Designing a minibinder for a Streptomyces HTH hxlR-type protein

A loop phenylalanine is the lone aromatic residue at this site on the target, an HTH hxlR-type domain-containing protein from Streptomyces. The rest of the site is largely helical and rich in aspartate and arginine.

Target sequence: MLALPAAQVARALTVLSHPGLIRLVTDIDDNGPLHRRLLGRTFSDLPRHQVRSALDIARAHQLLRAGHRSEPCYALTTRGTDLADVYDTLARWARAQQAPASASDFLTRVQHTLALLRHDLVVSTATDNTAGPPQAPHAVEGPLLPDADEAPSLHRPREAVSAWLSANSSVLVGSTRRSSAAARGESIR

Starting binder, 64 residues: MEIPIADLPTDRDTLDLVLRTIGRAIRDGYDVTFYDGDRVVARVSADSLRRGRAMRTLRRRLQQ

Backbone model:
Amino acid sequence: MLALPAAQVARALTVLSHPGLIRLVTDIDDNGPLHRRLLGRTFSDLPRHQVRSALDIARAHQLLRAGHRSEPCYALTTRGTDLADVYDTLARWARAQQAPASASDFLTRVQHTLALLRHDLVVSTATDNTAGPPQAPHAVEGPLLPDADEAPSLHRPREAVSAWLSANSSVLVGSTRRSSAAARGESIR
Amino acid sequence: MEIPIADLPTDRDTLDLVLRTIGRAIRDGYDVTFYDGDRVVARVSADSLRRGRAMRTLRRRLQQ
Repeated sequence: MLALPAAQVARALTVLSHPGLIRLVTDIDDNGPLHRRLLGRTFSDLPRHQVRSALDIARAHQLLRAGHRSEPCYALTTRGTDLADVYDTLARWARAQQAPASASDFLTRVQHTLALLRHDLVVSTATDNTAGPPQAPHAVEGPLLPDADEAPSLHRPREAVSAWLSANSSVLVGSTRRSSAAARGESIR
Repeated sequence: MEIPIADLPTDRDTLDLVLRTIGRAIRDGYDVTFYDGDRVVARVSADSLRRGRAMRTLRRRLQQ
């Protein structure tokens, strides 16, 4: 699996947490291409500039494309569809824990899970940067206390996000191209 | 939540907006059952592995 620098991963997690992006990607995945004239009505609860920012982010990361025969539609690319599946995985994981609350909506559940992954990343890098031996808080500070018996592992969310970032980084860093054959190509813009 | 398909709009743009709104409610945790008369034609929940496929199949049925 391609190893990415922690700072790069943290920035990616922040971008993926954009509320307009989550709404845009998941709406199109569920419902198919979104006609441009329906954009404002579909997202009437969002500020207009937030919707524009989401479109800009989605285009910059090649998550959306304009419809081939009709420029008025937005459709997901394969990367966008795969991201929608990641968002579903994160929300489903959070919903199974009733996190952050039992009545949370989809956006909140996705953002909560991404925040946990960002926090986990910070803890992991701080541990890696510590030269001294890691100490379980058992002998010096007191016993190590495991949390609730259903303390959720972040394995599934981490796996889903990592797989997408690896595949996306390879293709988008393939603006520097990933290996595979001569599939090189075009310069980055 | 139970939705008779006869209650859905016939105007194409209005139907699309309503279905997108229902899809969002499903993502947010509502279970939705669509029916034609007494017959269940689709049942979709937030936990469905193929929620998007189910919604797209329903769209095709409504558009014939």

Every structure and every effect on binding here is a computational judgment of a modelled interface, not a measurement. Each step applies swaps to the baseline, the best binder so far, and is compared with it.

1. How does predicted affinity change with L17->W/L49->W? Prediction: It falls. In the binder's first helix, L17 lies against target L38, R41 and T42. Tryptophan keeps only R41, adding a hydrogen bond to its backbone, so the ring may fit this patch poorly. Binder loop position 49 just grazes target R92 either way.

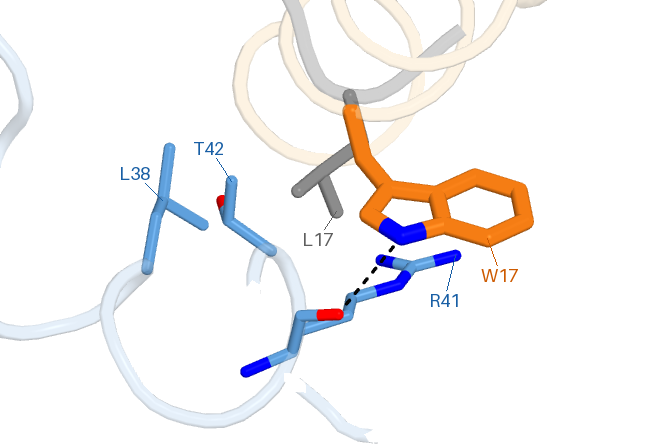
L17->W beside target L38, R41 and T42, with the old side chain gray, the new one orange and target residues blue. Each close-up shows one of several predicted models, with close polar atoms joined by dashes; the discussion ignores those that don't recur across predictions.

2. Does L17->W/G29->E/D47->W bind more or less avidly than the baseline? Prediction: Much less avidly. The variant cannot be placed reliably, so its contacts are unknown. Binder loop residue D47 forms a salt bridge with target R95 that tryptophan cannot make, while binder G29 only brushes that arginine. Any of the swaps could contribute.

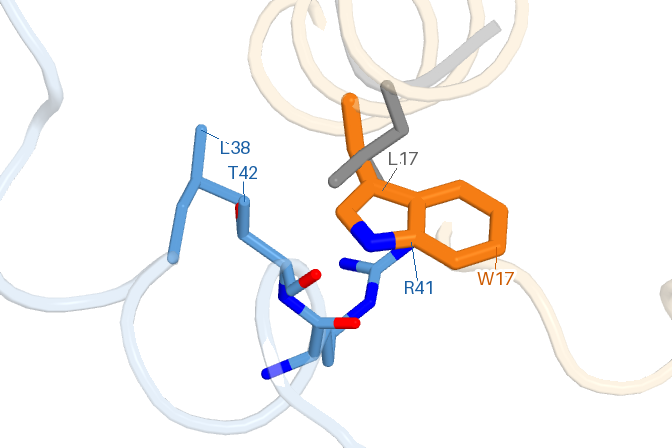
L17->W with target L38, R41 and T42.

3. True or false: D13->N/L19->R binds less tightly than the baseline? Prediction: True, far less tightly. In the first helix, binder residue 13 moves from target L38 to R41, and the new R19 hydrogen-bonds to target N31. Binder D16 leaves L38, and binder R20 loses its hydrogen bonds to the backbone of target G32 and P33. These losses seem to outweigh the new contacts.

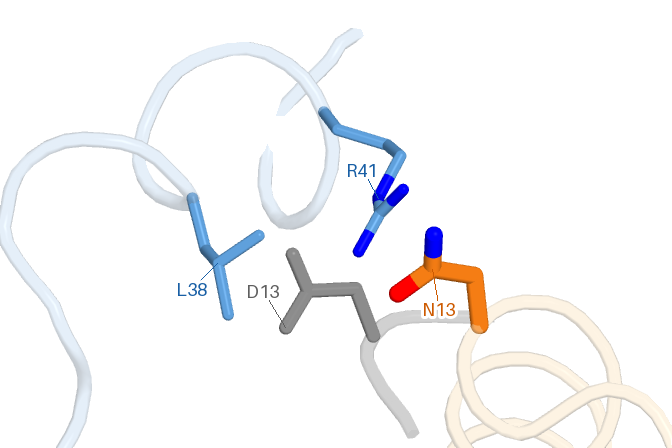
D13->N with target L38 and R41.

4. Does L17->I/G23->M/R24->M strengthen or weaken binding? Prediction: It strengthens it, and becomes the baseline. Binder I17 stays against target L38 and R41. Along the same helix, M23 reaches target D30 and N31, where glycine had no lasting contact. M24 gives up arginine's salt bridge to target D45 but removes a positive charge beside target R23. Added packing and reduced repulsion are both plausible causes.

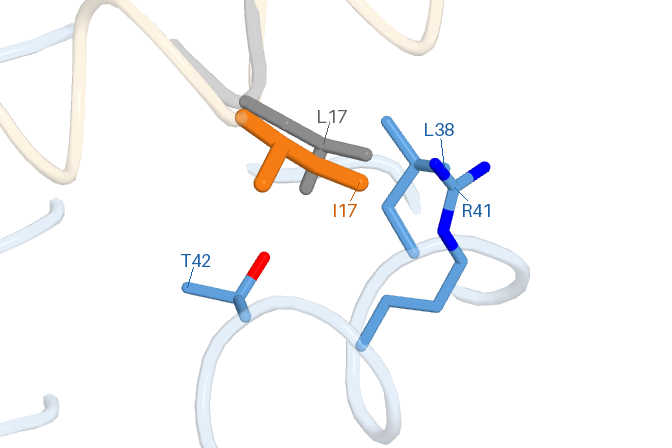
L17->I with target L38, R41 and T42.

5. What happens to predicted affinity with S48->E/R59->Q? Prediction: It drops. Binder loop residue 48 loses a backbone hydrogen bond to target R92, and second-helix residue 59 loses its faint touch on target N31. Binder R51 also parts from its salt-bridge partners, target D30 and D88, which may matter even though binder R27 picks up D88.

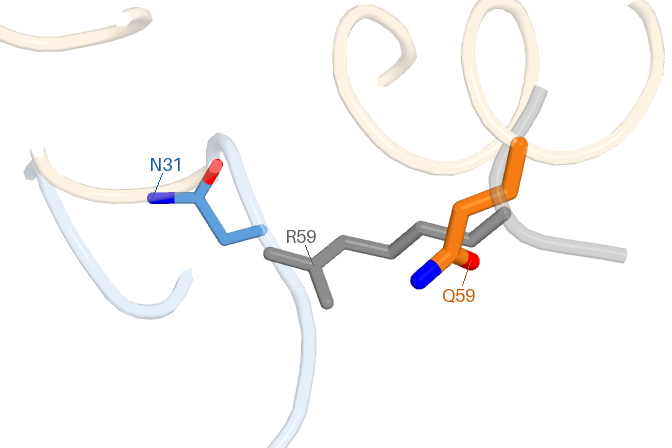
R59->Q with target N31.

6. Is R27->V/D28->T/A46->D a more or less avid binder? Prediction: Far less avid, with no dependable placement. In the baseline, binder R27 rests on target T26 and F106 and pairs with D30, while binder D28 hydrogen-bonds to the F106 backbone. Valine lacks arginine's reach and charge. An effect from binder loop position 46, whose backbone bonds to target R92, is also possible.

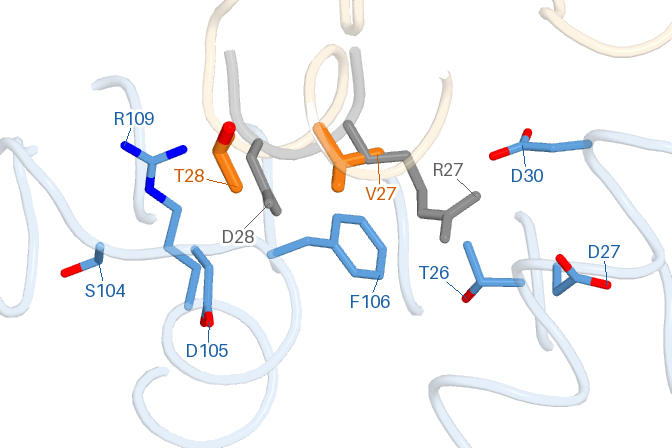
R27->V/D28->T laid onto the earlier pose, near target T26, D30, D105 and F106.

7. True or false: D13->S/R20->N/D28->E loosens binding? Prediction: True, greatly, and the binding position becomes uncertain. Binder R20 normally forms a salt bridge with target D27, lies along N31 and L34, and bonds to the G32 and P33 backbone. Asparagine is probably too short for all this. Serine also removes the charge that pairs binder D13 with target R37.

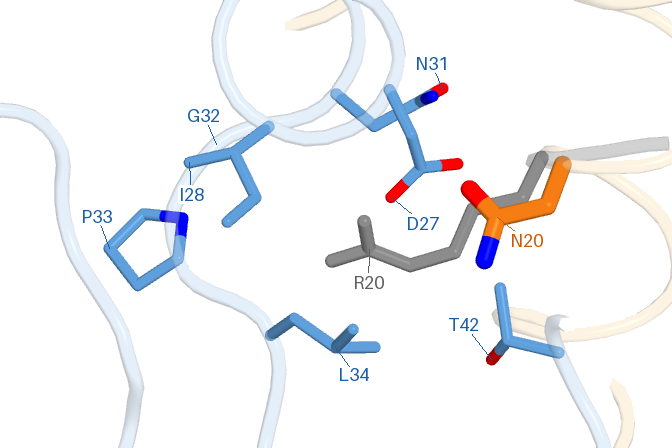
R20->N laid onto the earlier pose, near target D27, N31, G32, P33 and L34.

8. Does T14->D/I26->V make binding stronger or weaker? Prediction: Stronger, so both swaps join the baseline. Binder T14, in the first helix, hardly reaches target R41, whereas aspartate forms a salt bridge with it. Binder position 26 has no lasting target contact before or after. The new charge pair is the likelier explanation, though neither swap is tested alone.

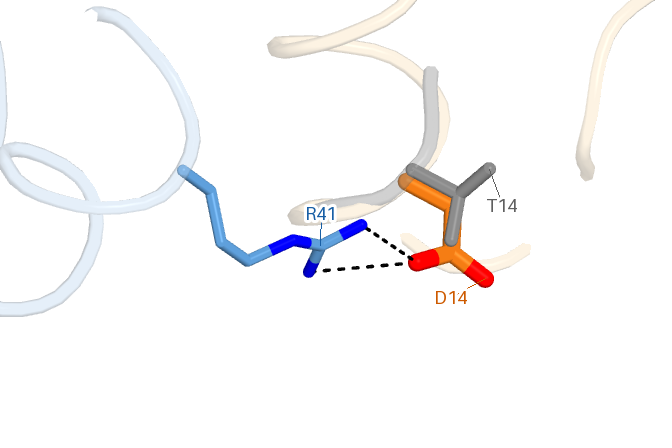
T14->D with target R41.

9. How does predicted affinity respond to M23->Q/R27->I? Prediction: It falls sharply. The binder settles in a different orientation. Its Q23 hydrogen-bonds to target D27 and still meets N31, but I27 only skims target R41 and T42, having left T26, D30 and F106. The long, charged side chain at 27 may help hold the helix in place.

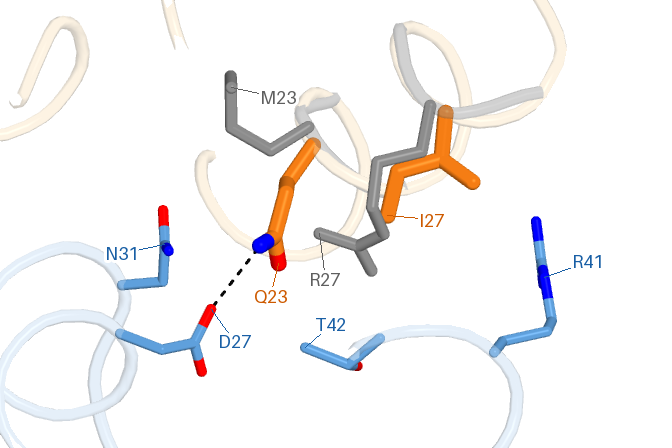
M23->Q/R27->I, with the old binder laid onto the new pose, near target D27, N31, R41 and T42.

10. Does I17->K/R20->S bind with more or less avidity? Prediction: Much less, and no trustworthy arrangement emerges. Lysine would put a positive charge near target R41, where binder I17 offers a nonpolar surface. Serine lacks the length and charge with which binder R20 engages target D27 and the adjoining loop.

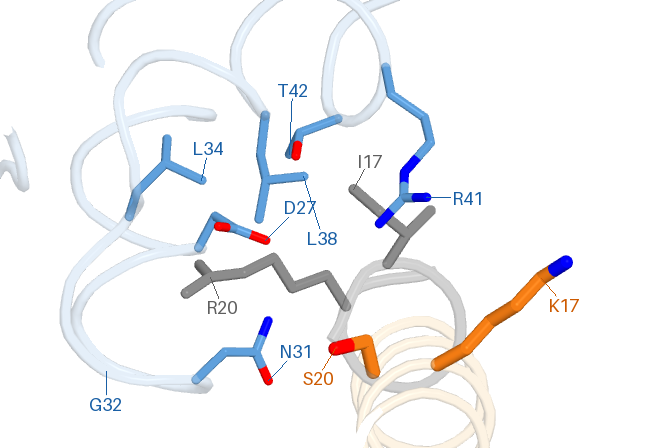
I17->K/R20->S near target D27, L34, L38 and R41.

11. True or false: D13->N/R51->Y binds less tightly? Prediction: True, by a wide margin. Binder N13 stays on target L38, but its salt bridge with R37 becomes a hydrogen bond. In the second helix, binder R51 bridges target D30 and D88, while tyrosine merely leans on D88. Both swaps remove charge pairs, and binder R27 reaching D88 apparently cannot compensate.

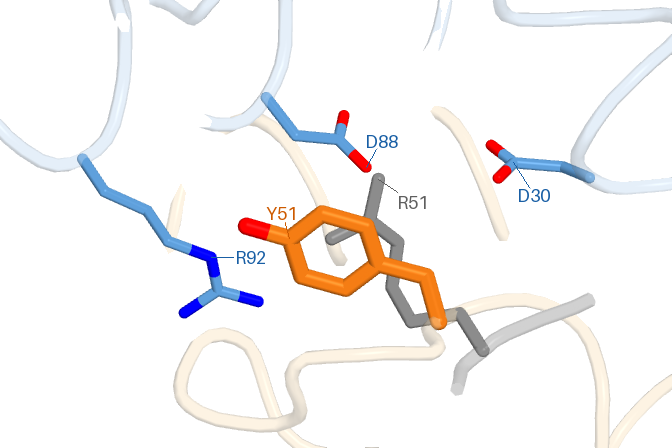
R51->Y with target D30, D88 and R92.

12. Does I17->E/R20->D/D47->R strengthen or weaken binding? Prediction: It weakens it severely, leaving no credible model of the complex. On the baseline geometry, binder D20 would face target D27 and binder R47 would face target R95, turning attraction into repulsion. Binder position 17 would also bring a charge against nonpolar target L38.

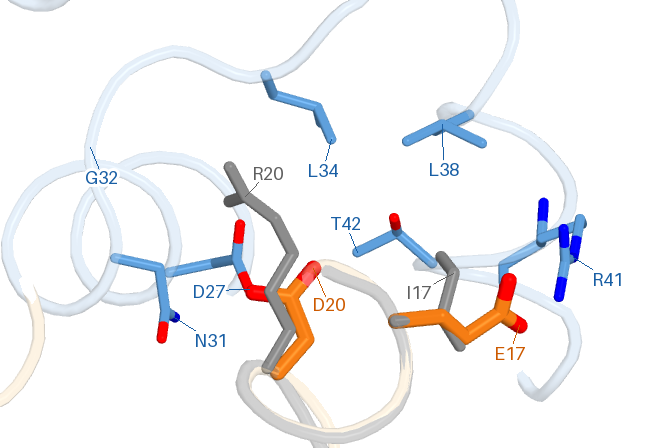
I17->E/R20->D laid onto the earlier pose, near target D27, L34, L38 and R41.

13. Which way does A54->P/R59->Y move predicted affinity? Prediction: Steeply down. Neither new binder residue keeps hold of the target, and the old ones had little or no contact. Proline may distort the second helix, since nearby binder R51 loses its salt bridges to target D30 and D88.

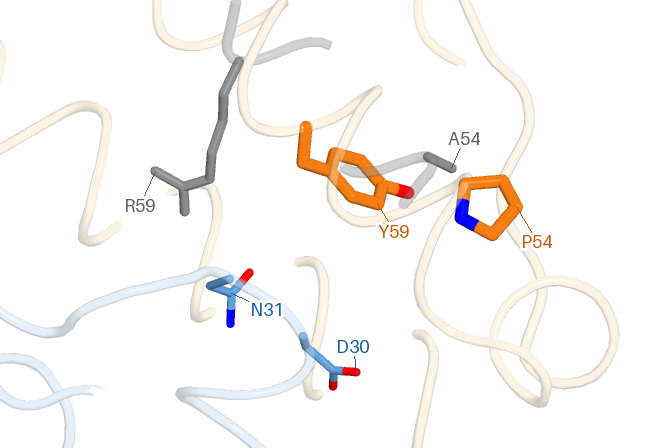
A54->P/R59->Y with target D30 and N31.

14. Is D16->F/I17->Y/R51->Q more or less avid than the baseline? Prediction: Far less avid, with its position on the target unresolved. Binder D16 and I17 both sit against target L38, so adjacent aromatic rings may crowd that spot. Glutamine also lacks the charge binder R51 offers target D30 and D88.

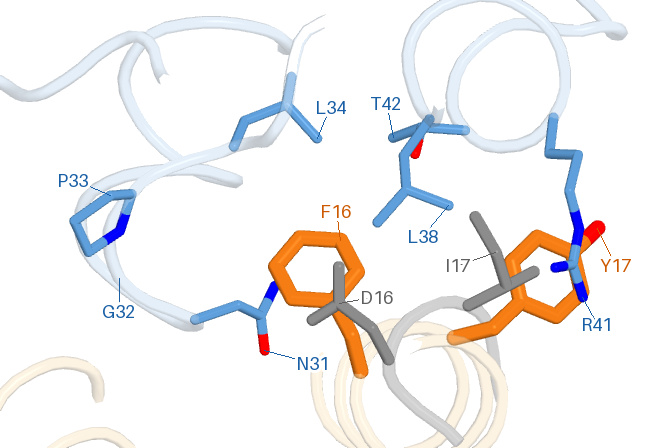
D16->F/I17->Y near target L34, L38, R41 and T42.

15. True or false: I17->L/T57->D/R59->L binds less tightly? Prediction: True. Binder L17 meets target L38, R41 and T42 just as isoleucine does in the baseline. In the second helix, position 57 stays clear of the target and 59 loses only a glancing touch on target N31. The contacts do not explain the decline.

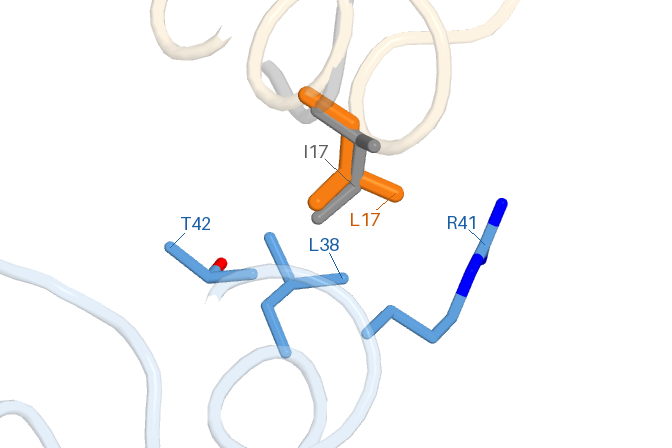
I17->L with target L38, R41 and T42.

The best design comes from step 8 and carries T14->D/L17->I/G23->M/R24->M/I26->V. It is predicted to bind far better than the start, with a confidently modelled interface.

Final binder: MEIPIADLPTDRDDLDIVLRTIMMAVRDGYDVTFYDGDRVVARVSADSLRRGRAMRTLRRRLQQ

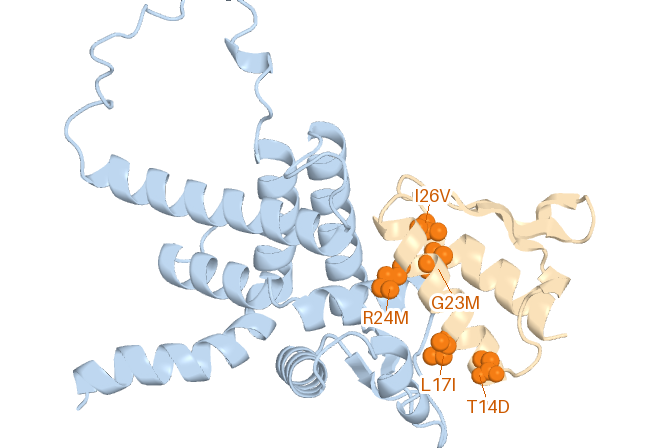
The final complex, with the target pale blue, the binder pale orange and side chains that differ from the start as orange spheres.

What does this target want? Because the swaps come in groups, each preference is an inference. The predictions favor arginines at binder positions 20, 27 and 51: the first for target D27 and the G32 and P33 backbone, the second for T26, D30 and F106, and the third for D30 and D88. They favor aspartates at binder 13, 14 and 47, facing target R37, R41 and R95, and at binder 28 beside the F106 backbone.

Between these charges, the predictions favor a medium-sized aliphatic residue such as isoleucine at binder 17, against target L38, R41 and T42. Methionine suits binder 23, over target D30 and N31, and a neutral residue at binder 24 avoids repelling target R23. They disfavor aromatic or charged residues at 17, neutralizing or reversing the paired charges, and proline in the second helix.